Biochemist: What surface of the target does this binder cover?

Structural biologist: A mostly helical, largely nonpolar face of nitrile hydratase subunit beta from Alphaproteobacteria, plus adjoining loops. All structures and binding effects here are predicted, not measured.

Biochemist: The target sequence is: MNTANPQLEGLYLAVAAINRLLVEKGVLSHEEIQGALQAAERTVLADDKPLAVSTSHQKAIAFPIRLLLLANEASEQGTKCCFEDLAREVGRRT

The 92-residue minibinder, our first baseline, is: MTIAEALKDLQRANGSGDLDKVVDAGEDFLNAVDEHKKHESKAAVKSYLTEGLVITWVDMILALEAGDFKAFAKLTSNLIKIIEKLKDLFNN

The two are predicted to dock like this:
Amino acid sequence: MNTANPQLEGLYLAVAAINRLLVEKGVLSHEEIQGALQAAERTVLADDKPLAVSTSHQKAIAFPIRLLLLANEASEQGTKCCFEDLAREVGRRT
Amino acid sequence: MTIAEALKDLQRANGSGDLDKVVDAGEDFLNAVDEHKKHESKAAVKSYLTEGLVITWVDMILALEAGDFKAFAKLTSNLIKIIEKLKDLFNN
């Protein structure tokens, strides 16, 4: 059993809750969060990486970015999704 | 350095996968915000802080996955500071 999975799920839930609160209070919009996450994704996937960053390494860095993108989309649509559903969807799309 | 330059450094550190570089770049980014926010529009500073926020979220996740609790703690501290700056910006 990987003991980091409950801690990881807890962190994703906390980030989603903070994200939702920031949007509800008008501090940030879903569009602003999506744009920032897309910028982070573009940086991770850029072809100009200076050294042999493996495809597996790029996928490992991109996974949390894509998970948070889906969580933001679900929040914007009012759709309830659990961590496992979001993680499965990221795996299916990559 | 400007806020935009510090953010770009943070983005590059995130892409490298080197958590120590991300922590250092995050600290430099926070200092740049404090030093240069008076020379930027409120909207621009908000945009920079939002991008720094999501990068910090991503790297906290990576640190926890790697079991790098030292980097995780430092990244959490950076996250709290970013949120505080966003709150201060929103309230002003």

What does V58→W do in the binder's third helix?

Structural biologist: V58 rests against target P64 and I65. Predicted affinity is lower with tryptophan. No reliable pose emerges, perhaps because the ring is too bulky.

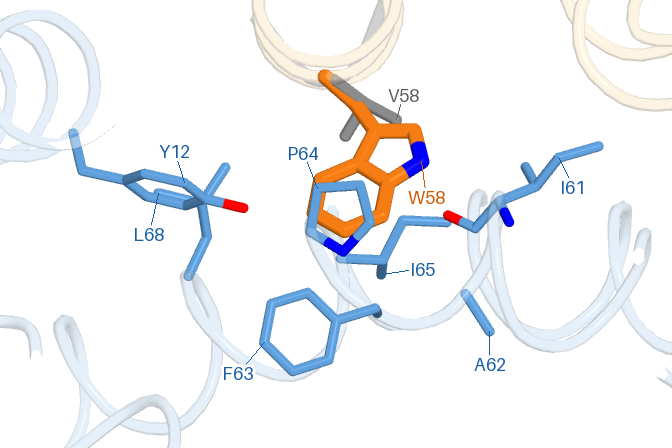
V58→W overlaid on the baseline pose near target P64 and I65, with the old side chain gray, the new one orange and target residues blue. Here and below, any dashes link polar atoms that lie close in one sampled model; some don't hold up in repeat predictions, and the text doesn't count them.

Biochemist: And L64→D, further along that helix?

Structural biologist: L64 touches target Q7, L8 and L11. This design has lower predicted affinity. Its placement is uncertain, but a charge probably suits those leucines poorly.

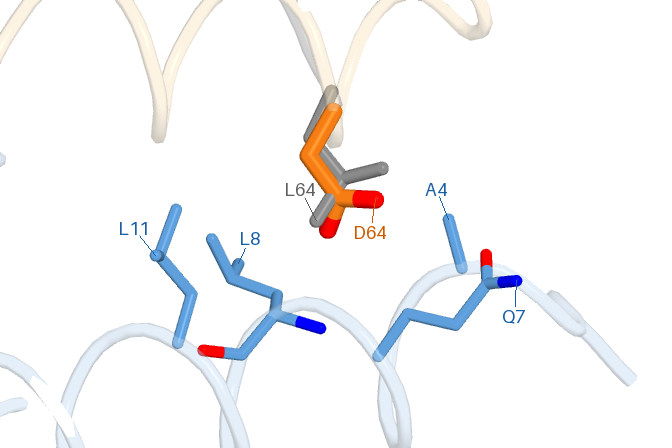
L64→D overlaid on the baseline pose, with target Q7, L8 and L11.

Biochemist: What about K46→T, earlier in the same helix?

Structural biologist: K46 forms a salt bridge with target E32, contacts L28 and hydrogen-bonds to the V27 backbone. Threonine lowers predicted affinity and leaves the pose unsettled. Short and neutral, it presumably cannot replace those interactions.

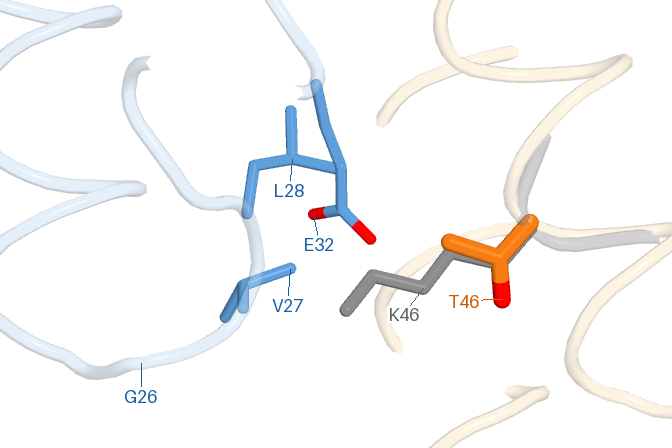
K46→T overlaid on the baseline pose, with target V27, L28 and E32.

Biochemist: How does N14→F fare in the binder's first helix?

Structural biologist: N14 only grazes target A40, V44 and I61. Predicted affinity is much higher. The ring packs against all three and I65, probably burying a hydrophobic patch that asparagine leaves underused. This becomes the baseline.

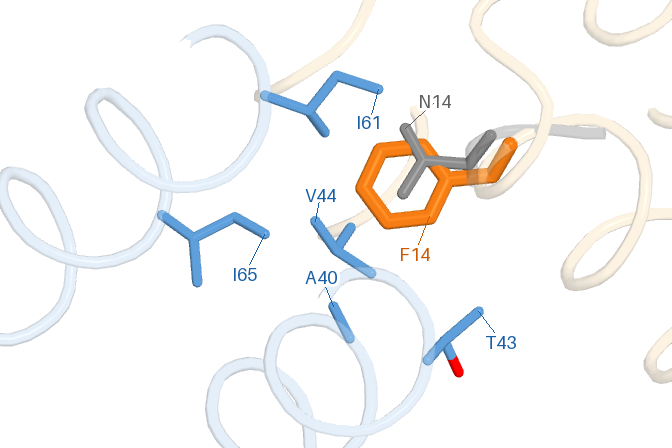
N14→F among target A40, V44, I61 and I65.

Biochemist: And next door, G15→E?

Structural biologist: G15 makes faint contact with target T43, K49, V53 and I61. Glutamate gives lower predicted affinity. It gains packing and a salt bridge with target K49, plus a backbone hydrogen bond to H57, so the contacts don't explain the loss.

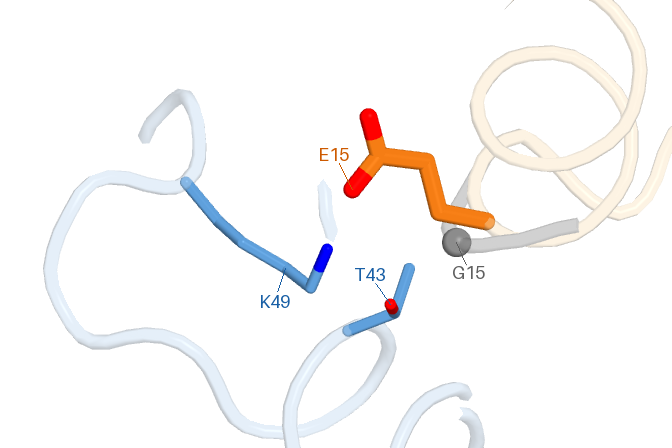
G15→E beside target T43 and K49.

Biochemist: Back in the third helix, what about E51→V?

Structural biologist: E51 lies against target A36. Predicted affinity comes out lower. Valine keeps that contact, but binder V58 loses target P64, which may reflect a shift in packing.

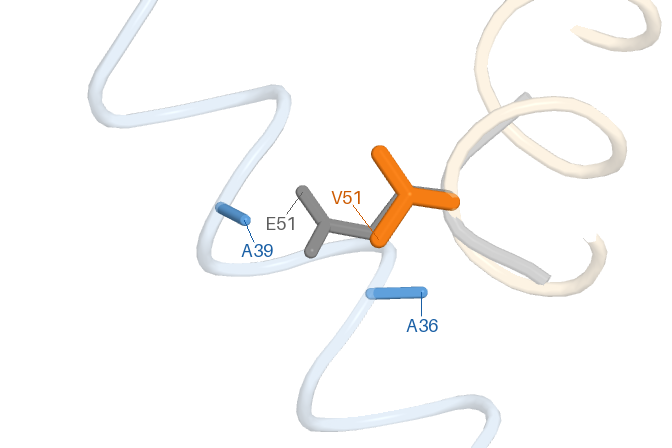
E51→V near target A36 and A39.

Biochemist: What happens with V58→D?

Structural biologist: This replaces the valine on target P64 and I65, and predicted affinity is much lower. There is no dependable pose; burying a carboxylate against nonpolar residues is probably costly.

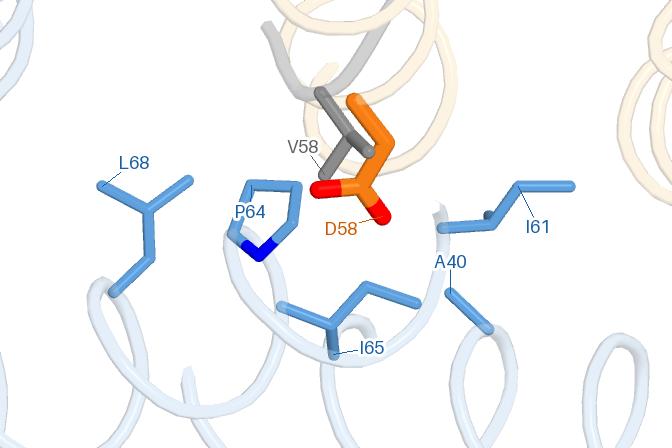
V58→D overlaid on the baseline pose, with target P64 and I65.

Biochemist: And K46→V?

Structural biologist: The lysine engages target V27, L28 and E32. With valine, predicted affinity is far lower and the binding arrangement unclear. A small hydrophobic group apparently cannot substitute for lysine's reach and charge.

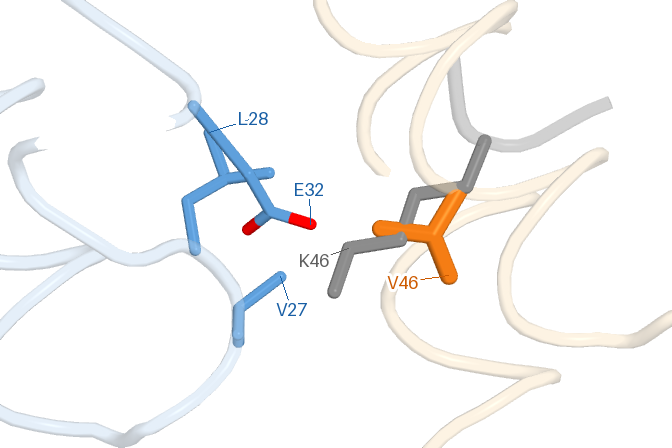
K46→V beside target V27, L28 and E32.

Biochemist: What does L64→V do?

Structural biologist: Leucine sits on target Q7, L8 and L11. Predicted affinity is higher with valine, which keeps all three contacts. Binder W57 gains target I18, while binder K46 loses its hydrogen bond to target V27. A smaller, still nonpolar side chain may let the helix settle better. The change joins F14 in the baseline.

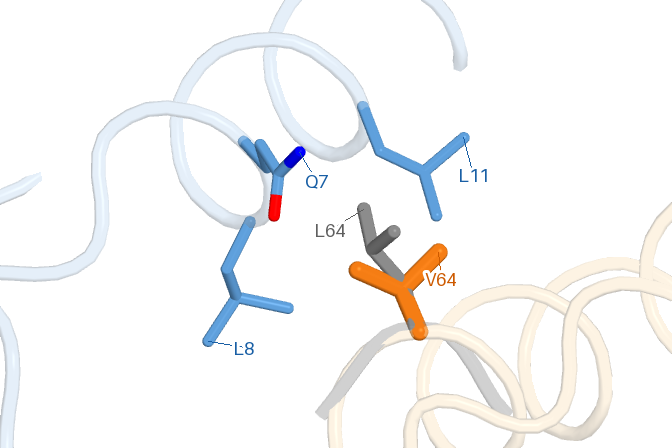
L64→V against target Q7, L8 and L11.

Biochemist: How about V58→Q?

Structural biologist: V58 still meets target P64 and I65. Glutamine makes predicted affinity much lower, with no trustworthy pose. Taken with tryptophan and aspartate, it suggests this site needs something both compact and nonpolar.

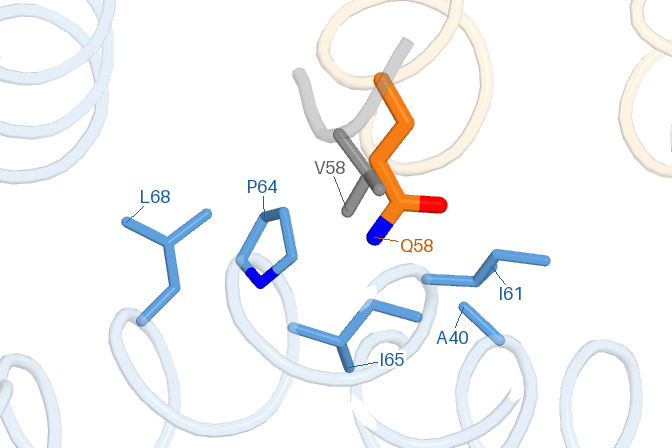
V58→Q near target I61, P64 and I65.

Biochemist: And T50→Y, also in the third helix?

Structural biologist: In this baseline, T50 contacts target L28 and A36. The design's predicted affinity is far lower. Its pose is unresolved, possibly because tyrosine crowds a closely packed spot.

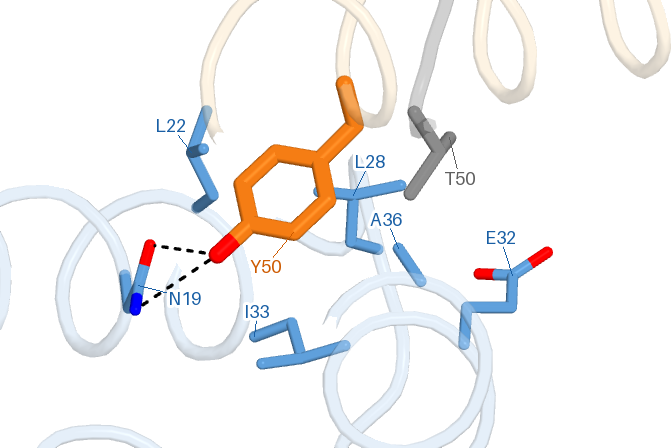
T50→Y among target L28, E32, I33 and A36.

Biochemist: What follows from F14→K?

Structural biologist: F14 now covers target A40, T43, V44, I61 and I65. Much lower predicted affinity follows. Lysine merely brushes V44 and I61, so lost hydrophobic packing is the likely cause. Binder K46 regains its hydrogen bond, but binder W57, V58 and F90 lose target I18, P64 and G26, respectively.

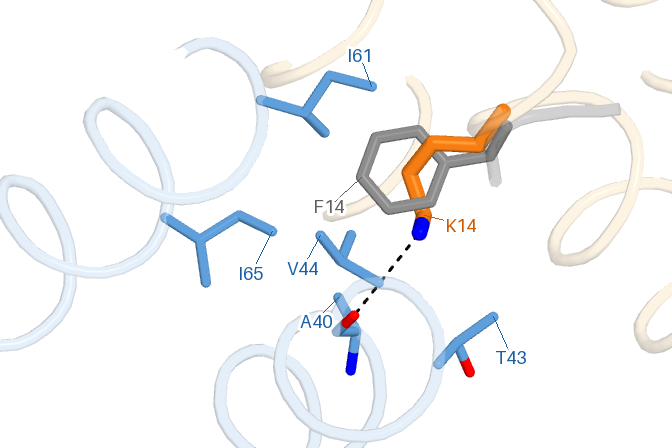
F14→K near target A40, V44, I61 and I65.

Biochemist: And K46→Y?

Structural biologist: Here K46 touches target L28 and pairs with E32. Predicted affinity is much lower, and no clear pose results. Threonine, valine and tyrosine differ in size but all lack the positive charge, which points to the salt bridge.

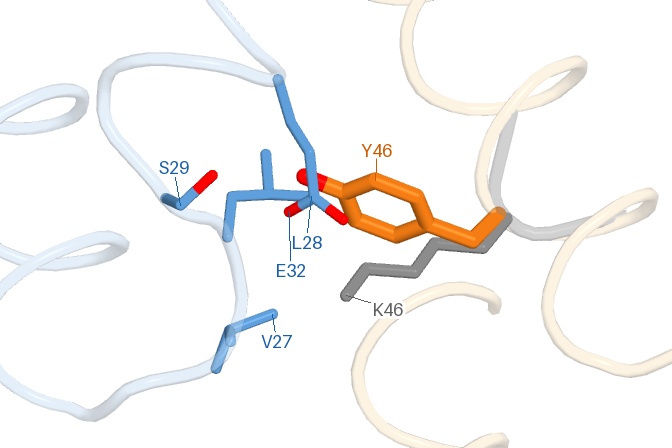
K46→Y overlaid on the baseline pose, with target L28 and E32.

Biochemist: In the binder's fourth helix, what does F90→K do?

Structural biologist: F90 leans on target loop residues G26 and V27. Predicted affinity is about the same, so the baseline stays. Lysine keeps both contacts, suggesting that the ring is dispensable.

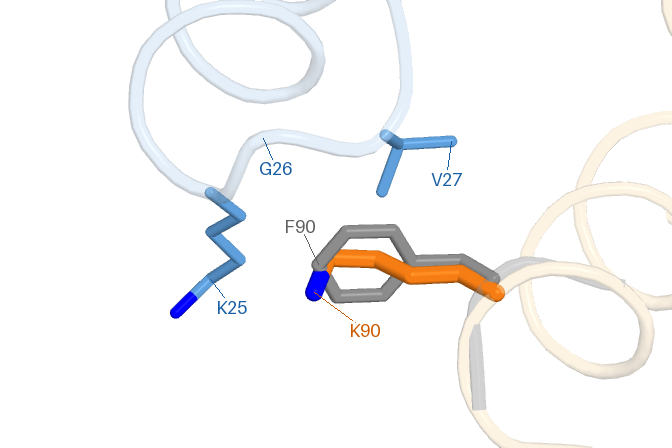
F90→K beside target K25, G26 and V27.

Biochemist: What about F90→A?

Structural biologist: Removing the ring from target G26 and V27 again leaves predicted affinity essentially unchanged. Alanine touches only V27, and binder F14 loses target T43, so those lost contacts seem to matter little. The baseline keeps F90.

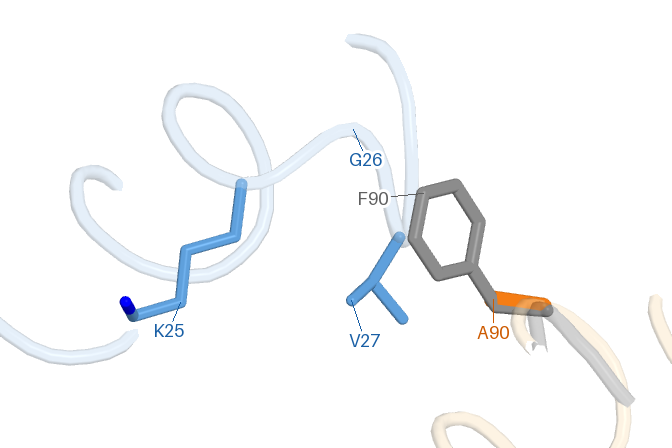
F90→A beside target K25, G26 and V27.

Biochemist: And I83→K, in that same helix?

Structural biologist: I83 scarcely reaches target I18. Predicted affinity is nevertheless much lower. Lysine makes no consistent target contact, and binder W57 loses target I18. The isoleucine may support the binder's own packing behind the interface.

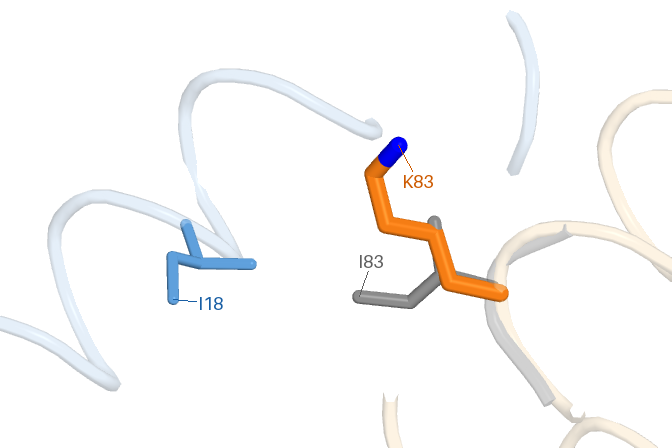
I83→K near target I18.

Biochemist: How does G15→K fare?

Structural biologist: Glycine only skims target T43, K49, V53 and I61. Lysine brings higher predicted affinity and enters the baseline. It packs against target T43, V44, L51 and V53, hydrogen-bonds to the A46 backbone and makes a backbone hydrogen bond to H57. Binder W57 gains target L68, while binder F14 gives up target T43. Since glutamate also bonds to H57, lysine's broader packing and its bond to A46 are likelier explanations.

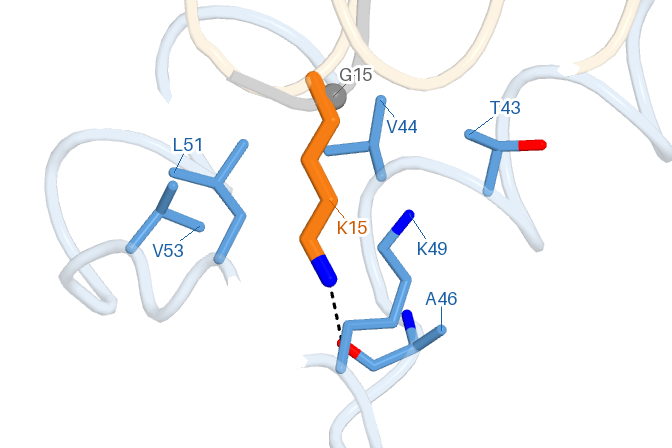
G15→K among target T43, V44, A46, L51 and V53.

Biochemist: Which design is best overall?

Structural biologist: The one carrying N14→F, L64→V and G15→K. Its predicted affinity is much higher than the starting design's, and its interface is modelled with confidence.

Its sequence is: MTIAEALKDLQRAFKSGDLDKVVDAGEDFLNAVDEHKKHESKAAVKSYLTEGLVITWVDMILAVEAGDFKAFAKLTSNLIKIIEKLKDLFNN

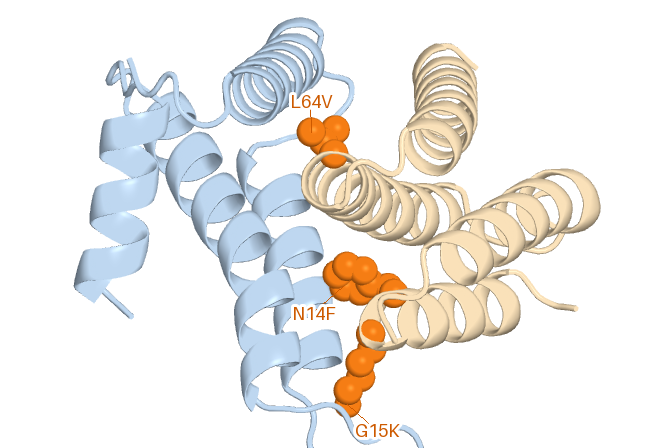
The final complex, with the target pale blue, the binder pale orange and side chains that differ from the start as orange spheres.

Biochemist: So what does this target want from a binder?

Structural biologist: The predictions favor a largely hydrophobic third helix, with compact nonpolar side chains at binder position 58, against target P64 and I65, and at 64, against target L8 and L11. Binder V54, W57, M60 and I61 extend that surface, though no change tests them. In the first helix, the predictions favor an aromatic ring at 14 for the patch around target V44 and I61, and lysine at 15 to reach the neighboring loop. They also favor keeping binder K46 paired with target E32, and retaining binder T50, E51 and I83, while position 90 tolerates lysine or alanine.

The choices to avoid, by these predictions, are bulky rings at binder positions 50 and 58, polar or charged groups at 58, acids at 15 and 64, lysine at 14 or 83, and loss of the positive charge at 46.